Target, a histidine kinase from a Planctomycetota bacterium: MTSVRILVGKQKRVVFVDQEVSVRDAAKAMAQSNVGCTAVMEGGRLAGLFTERDVLKRVLLQDLDVDAVLVRDVMTTEIITTKGDTDIRLARILMREHHIRHLPVLDDSDGSLIGVLSIRDLVLEEIAEVQKYLHLEES

Starting design, an 87-residue minibinder: SEEDIEEVERRLKRMARELIKLLKNKVASGDDDEDEEMRIIRATVKFLAYLRRIKNKKISRMFHDLAIRLMMLFIEIRADRREEKEQ

Every structure and every binding effect described here is computed, and none of it has been measured.

## D80Y on helix 3

What happens when the acidic D80, on the binder's helix 3, becomes a tyrosine? The candidate is predicted to bind more weakly than the starting design, which remains the best design so far. D80 forms salt bridges with the target's R101 and R120 and packs against I119. With Y80, the model is too unsure of the arrangement for new contacts to be read. A likely reason is charge: tyrosine is large enough to pack but has no negative charge to offer two arginines.

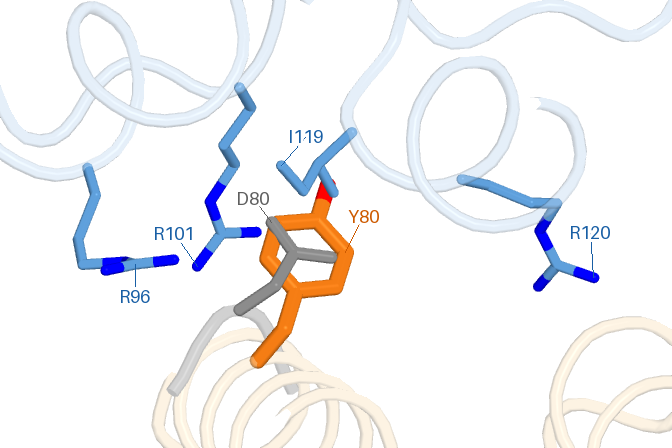
Close-up of D80Y, with the old side chain in gray, the new one in orange and the target's R96, R101, I119 and R120 in blue. Only one of the repeated predictions is pictured each time, with dashes for its possible hydrogen bonds; only those that persist from model to model count as bonds in the text.

## R81D on helix 3

Does reversing the charge next door, with R81D, change the picture? Hardly: the candidate ranks about level with the best design so far, and the substitution is not carried forward. R81 sits close to the target's R120, two positive charges near each other. D81 forms a salt bridge with R120 instead, and the binder's I77 now packs there too. But the binder's E84 loses its own salt bridge with R120, so the new attraction may simply replace an old one.

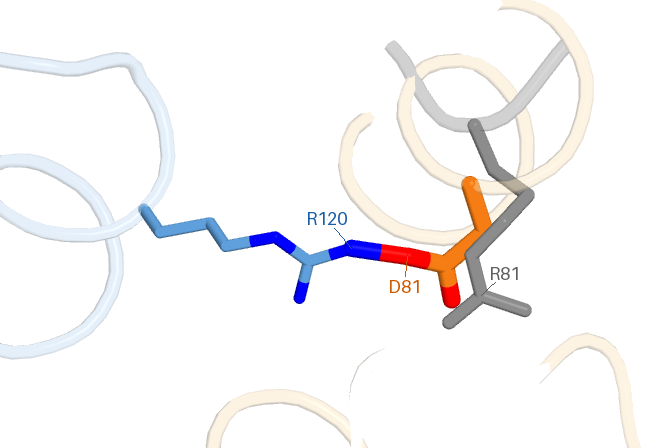
Close-up of R81D beside the target's R120.

## M62K and L73I on helix 3

Two substitutions arrive together here, M62K and L73I, both on helix 3. How does the pair fare? The modelled interface deteriorates, and neither change is kept. M62 has only a slight contact with the target's L134, while L73 packs on R92, V123 and E126. Neither new side chain is placed with confidence. Lysine puts a charge where a greasy side chain had been, which may hurt, but the pair cannot show which change matters more.

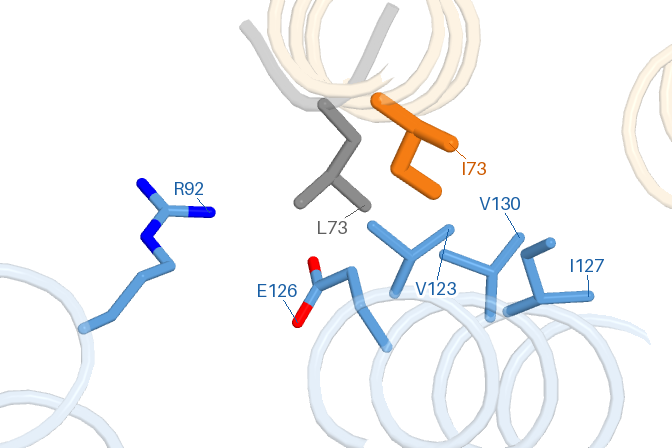
Close-up of L73I, with the target's R92, V123, E126, I127 and V130.

## E84R on helix 3

What if E84, near the end of helix 3, swaps its negative charge for a positive one? This candidate ranks worse, and E84 stays. The glutamate packs on the target's R101 and forms salt bridges with R101 and R120. R84 gives these up and makes only slight contact with R53 and K57, both positively charged. The binder's Q87 picks up contacts with the target's L49, I79 and I80, but R69 loses a salt bridge with E129. Placing arginine among basic residues probably costs more than the new contacts return.

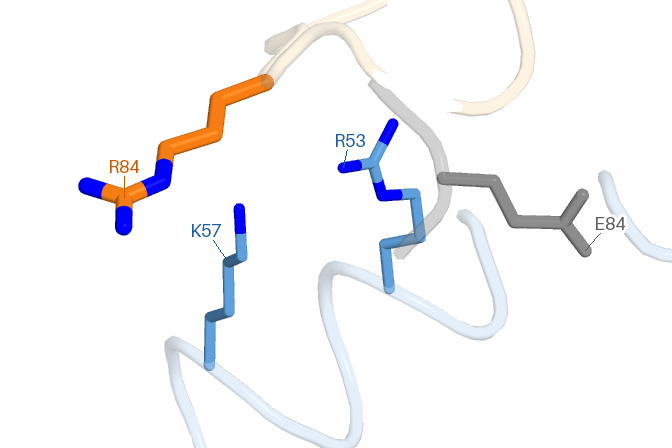
Close-up of E84R near the target's R53 and K57, with the old binder laid onto the new pose.

## E76D on helix 3

Can one carbon matter? E76D keeps the negative charge on helix 3 but shortens the side chain that carries it. The candidate is predicted to bind more tightly, and it becomes the best design so far. E76 packs on the target's R92 and R96 and forms salt bridges with both. D76 keeps the salt bridge with R92 and adds packing on I119, but loses R96, while E84 loses its salt bridge with R120. On paper that is fewer charged contacts, so the contacts do not really explain the gain.

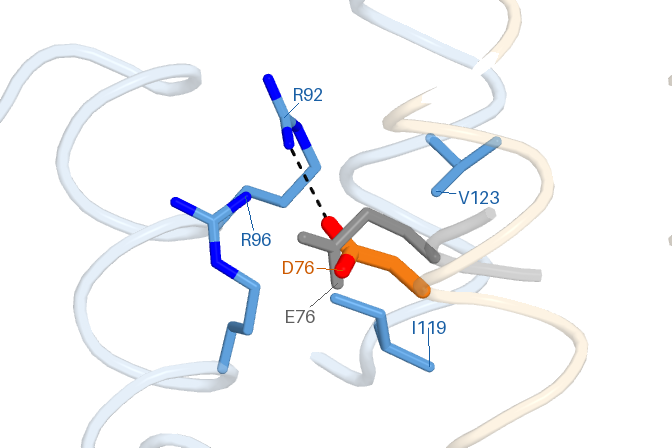
Close-up of E76D, with the target's R92, R96, I119 and V123.

## L73F on helix 3

Now L73 is tried as a phenylalanine, in the background that carries D76. Is an aromatic ring welcome here? It is tolerated: the predicted ranking is about unchanged, and L73 is retained. Both side chains pack on the target's R92, V123, E126 and I127. Around them, the binder's M72 gains packing on R96 and R69 loses packing on E126. Both residues are large and hydrophobic, which plausibly explains the near tie.

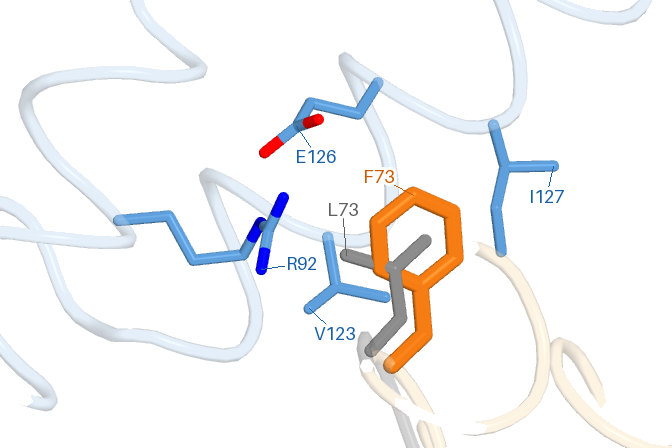
Close-up of L73F, with the target's R92, V123, E126 and I127.

## V27T on helix 1 and I77M on helix 3

What does a pair of modest swaps do, V27T on helix 1 and I77M on helix 3? The candidate ranks worse, and both are dropped. Yet the direct contacts hold: residue 27 still packs on the target's R120 and L124 and keeps its backbone hydrogen bond to R120, and residue 77 still packs on R120 and V123. The one listed loss is D76's packing on I119. Threonine is more polar than valine, which may not suit the spot, but the contacts give no firm explanation.

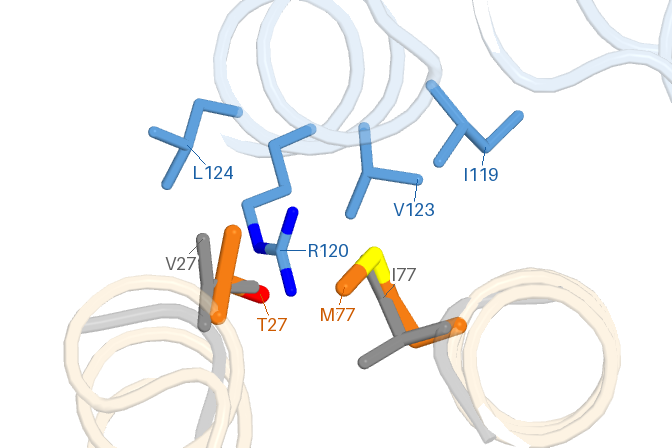
Close-up of V27T and I77M, with the target's I119, R120, V123 and L124.

## L73H on helix 3

Position 73 returns, this time as histidine. Can a polar ring do the work of leucine? The prediction is far worse, and L73 stays. The leucine's packing on the target's R92, V123, E126 and I127 gives way to a placement too uncertain to interpret. Histidine is a ring, as phenylalanine is, but a polar one, so the likely problem is the loss of hydrophobic character rather than the shape.

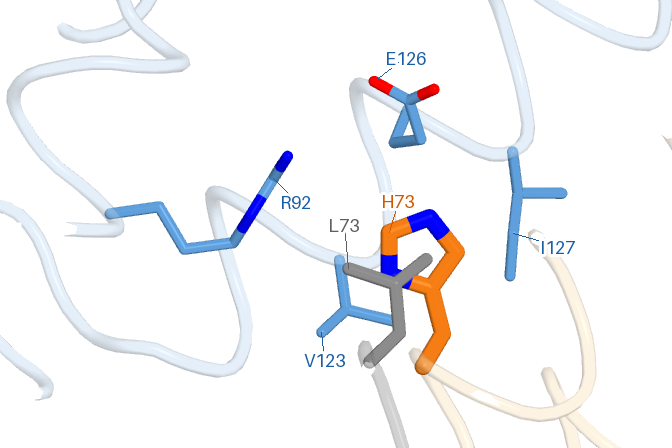
Close-up of L73H, with the target's R92, V123, E126 and I127.

## D76W on helix 3

Could bulk replace charge at position 76? D76W tests it, and the candidate ranks about the same as the best design so far, which keeps its aspartate. D76 packs on the target's R92 and I119 and has a salt bridge with R92. W76 loses that bridge but spreads over R92, R96, I119, L122 and V123. Elsewhere, the binder's R69 moves away from R89 and L73 loses packing on R92. Broad aromatic packing seems to roughly make up for the missing charge.

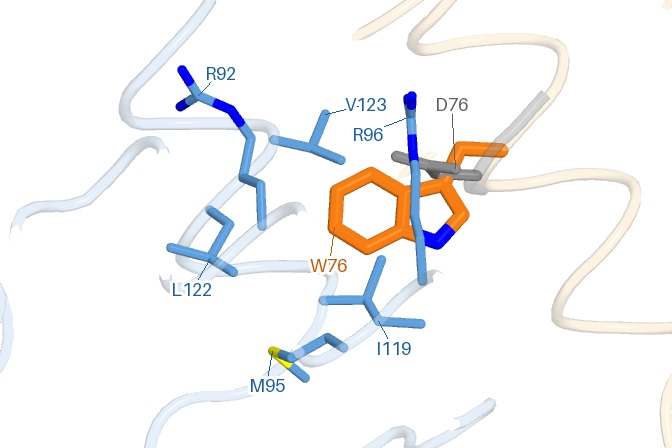
Close-up of D76W, with the target's R92, M95, R96, I119, L122 and V123.

## E83R on helix 3

What does a full charge reversal do at E83, close to the target's loop at H99 to R101? The modelled interface improves, and R83 is carried forward. E83 has backbone hydrogen bonds to R53 and R101, and its side chain bonds to H99. With R83, the backbone bond to R53 remains, while the side chain packs on H99 and R101 and hydrogen-bonds to the backbone of I100. Arginine's longer side chain may explain this wider reach; charge attraction does not, since the neighbours include arginines.

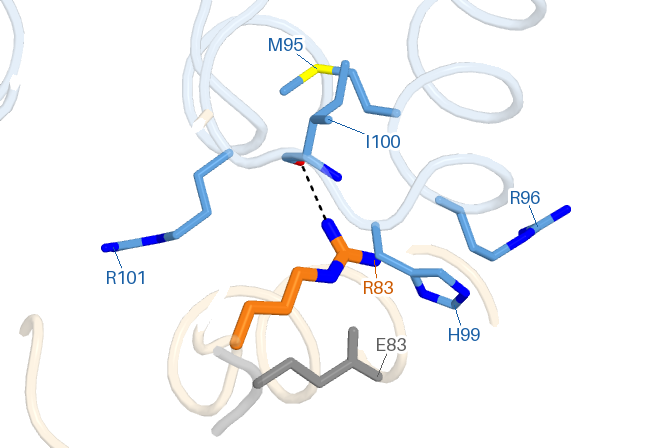
Close-up of E83R, with the target's M95, R96, H99, I100 and R101.

## Q87M at the end of the chain

Is the last residue, Q87, replaceable by methionine, similar in length but hydrophobic? The candidate is predicted to bind more weakly, so Q87 stays. The glutamine packs on the target's L49, I79, I80 and I100, its side chain hydrogen-bonds to the backbone of I80 and H102, and its own backbone pairs with R101 and H102. M87 is left packing on R53 alone. Methionine's side chain cannot replace glutamine's polar group in those hydrogen bonds, a plausible part of the loss.

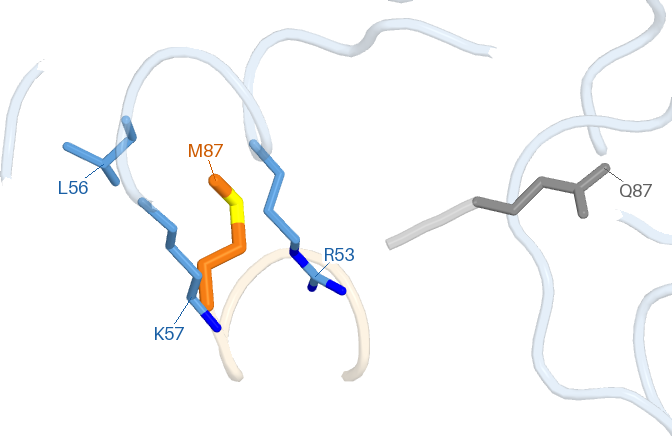
Close-up of Q87M, with the target's R53, L56 and K57 and the old binder laid onto the new pose.

## K13N on helix 1 and I77T on helix 3

How much do two smaller, polar side chains change, with K13N on helix 1 and I77T on helix 3? A great deal: the candidate ranks far worse, and neither is kept. K13's packing on the target's L136 shrinks to slight contact with L134 and E138, and I77's packing on V123 becomes equally faint. D80 also loses its salt bridge with R101. Lost hydrophobic surface at 77 may contribute, though the two substitutions cannot be separated.

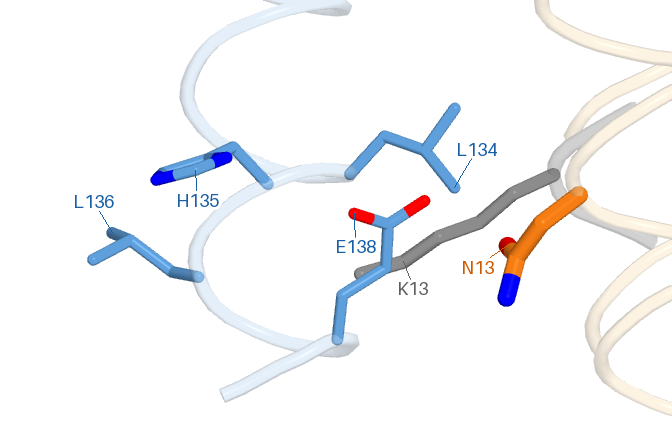
Close-up of K13N, with the target's L134, H135, L136 and E138.

## R17Y on helix 1 and R83F on helix 3

Two arginines become aromatic at once, R17Y and R83F. Do rings serve as well? The pair ranks worse, and both arginines remain. R17 has a salt bridge with the target's E138, packs on L136 and hydrogen-bonds to the backbone of H135 and L136; Y17 packs only on L134. R83's contacts with R53, H99, I100 and R101 fade to a light touch on R53 and R101. Losing arginine's charge and hydrogen bonds is a reasonable suspect, with the blame unassigned between the two sites.

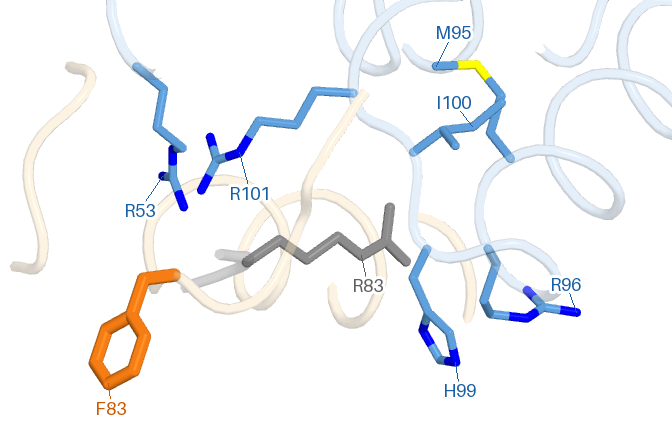
Close-up of R83F, with the target's R53, M95, R96, H99, I100 and R101.

## D76T on helix 3

Position 76 comes up again, with D76T: what if the side chain stays small but loses its charge? The modelled interface deteriorates sharply, and D76 is retained. In the best design so far, D76 packs on the target's R92, R96 and I119 and forms salt bridges with both arginines. T76 still packs on R92 and I119, but the salt bridges are gone. Threonine offers neither aspartate's charge nor tryptophan's broad surface, which fits all the results at this site.

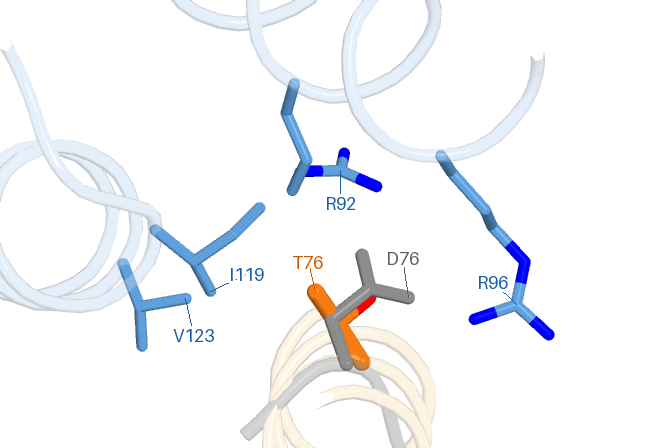
Close-up of D76T, with the target's R92, R96, I119 and V123.

## I20L on helix 1 and R83D on helix 3

Here a gentle swap, I20L, comes with a charge reversal, R83D. Where does the pair land? Far worse in the predicted ranking, and neither is adopted. L20 trades packing on the target's Q131 for V130 while keeping I127. D83 keeps its backbone bond to R53 and its packing on H99, but loses R101 and the bond to I100's backbone. Aspartate's short side chain may reach too little here, although the pairing leaves that unproven.

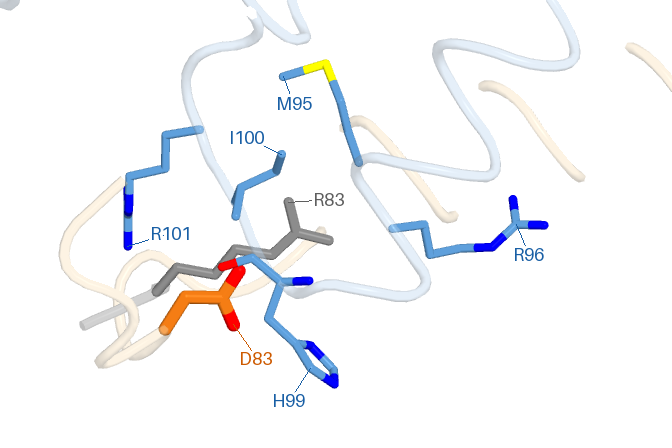
Close-up of R83D, with the target's M95, R96, H99, I100 and R101.

## A28L on helix 1 and G30D in the loop

Do residues with no steady target contact matter? A28L, on helix 1, and G30D, in the loop after it, put that to the test. The candidate is predicted to bind more tightly, and both substitutions are carried forward. L28 only grazes the target's R120 and L124, and D30 still touches nothing steadily. The neighbouring V27 gains packing on V123, while R83 loses its backbone bond to R53. These small shifts do not account clearly for the gain, nor show which substitution brings it.

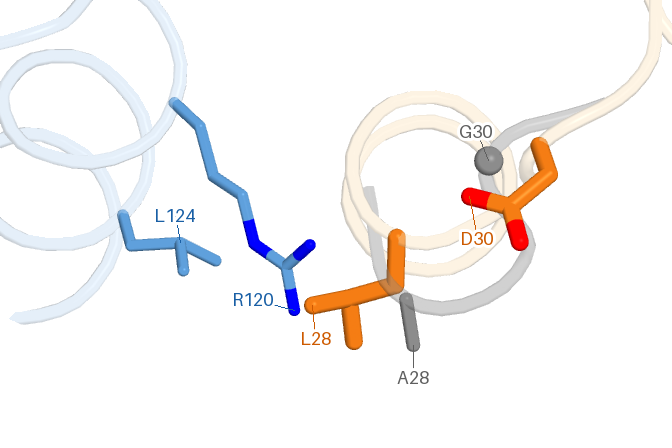
Close-up of A28L and G30D, with the target's R120 and L124.

## The final design

The last candidate is the best overall. It carries E76D, E83R, A28L and G30D, and is predicted to bind far more tightly than the starting design.

Final design: SEEDIEEVERRLKRMARELIKLLKNKVLSDDDDEDEEMRIIRATVKFLAYLRRIKNKKISRMFHDLAIRLMMLFIDIRADRRREKEQ

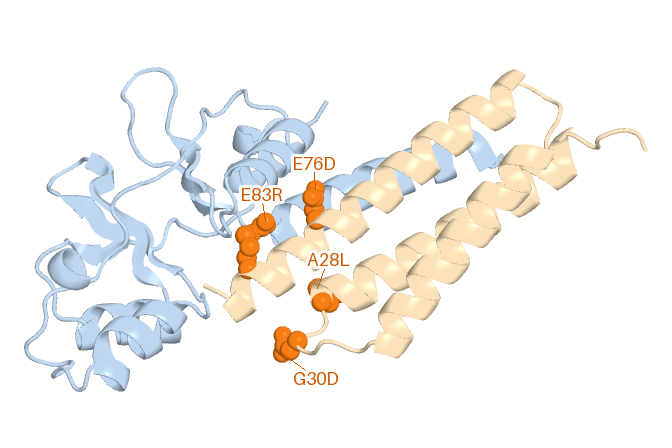
The whole final complex, with the target in pale blue, the binder in pale orange and the side chains that differ from the start shown as orange spheres.

## What this target wants from a binder

The predictions favor a helix 3 that matches the target's arginines with acids and its greasy patch with hydrophobic side chains. Positions 80 and 84 favor acids facing R101; tyrosine at 80 and arginine at 84 both rank worse. Position 76 favors aspartate near R92 and R96. Tryptophan holds level there, but threonine falls far behind.

Position 73 needs a large hydrophobic side chain against R92, V123 and E126: leucine and phenylalanine are about equal, and histidine is to be avoided. Isoleucine was tried only alongside M62K, so its own effect is open. Position 83 favors arginine over glutamate beside H99 and R101, while phenylalanine and aspartate appeared only in losing pairs. Q87 is better left polar, and position 81 accepts either charge.

On helix 1, K13, R17, I20 and V27 line the target's last helix and the residues just after it, but they were changed only in pairs, as was I77 on helix 3. Keeping them is the cautious choice, not a proven rule. Finally, the gain from A28L with G30D suggests that positions with little direct contact are also worth exploring.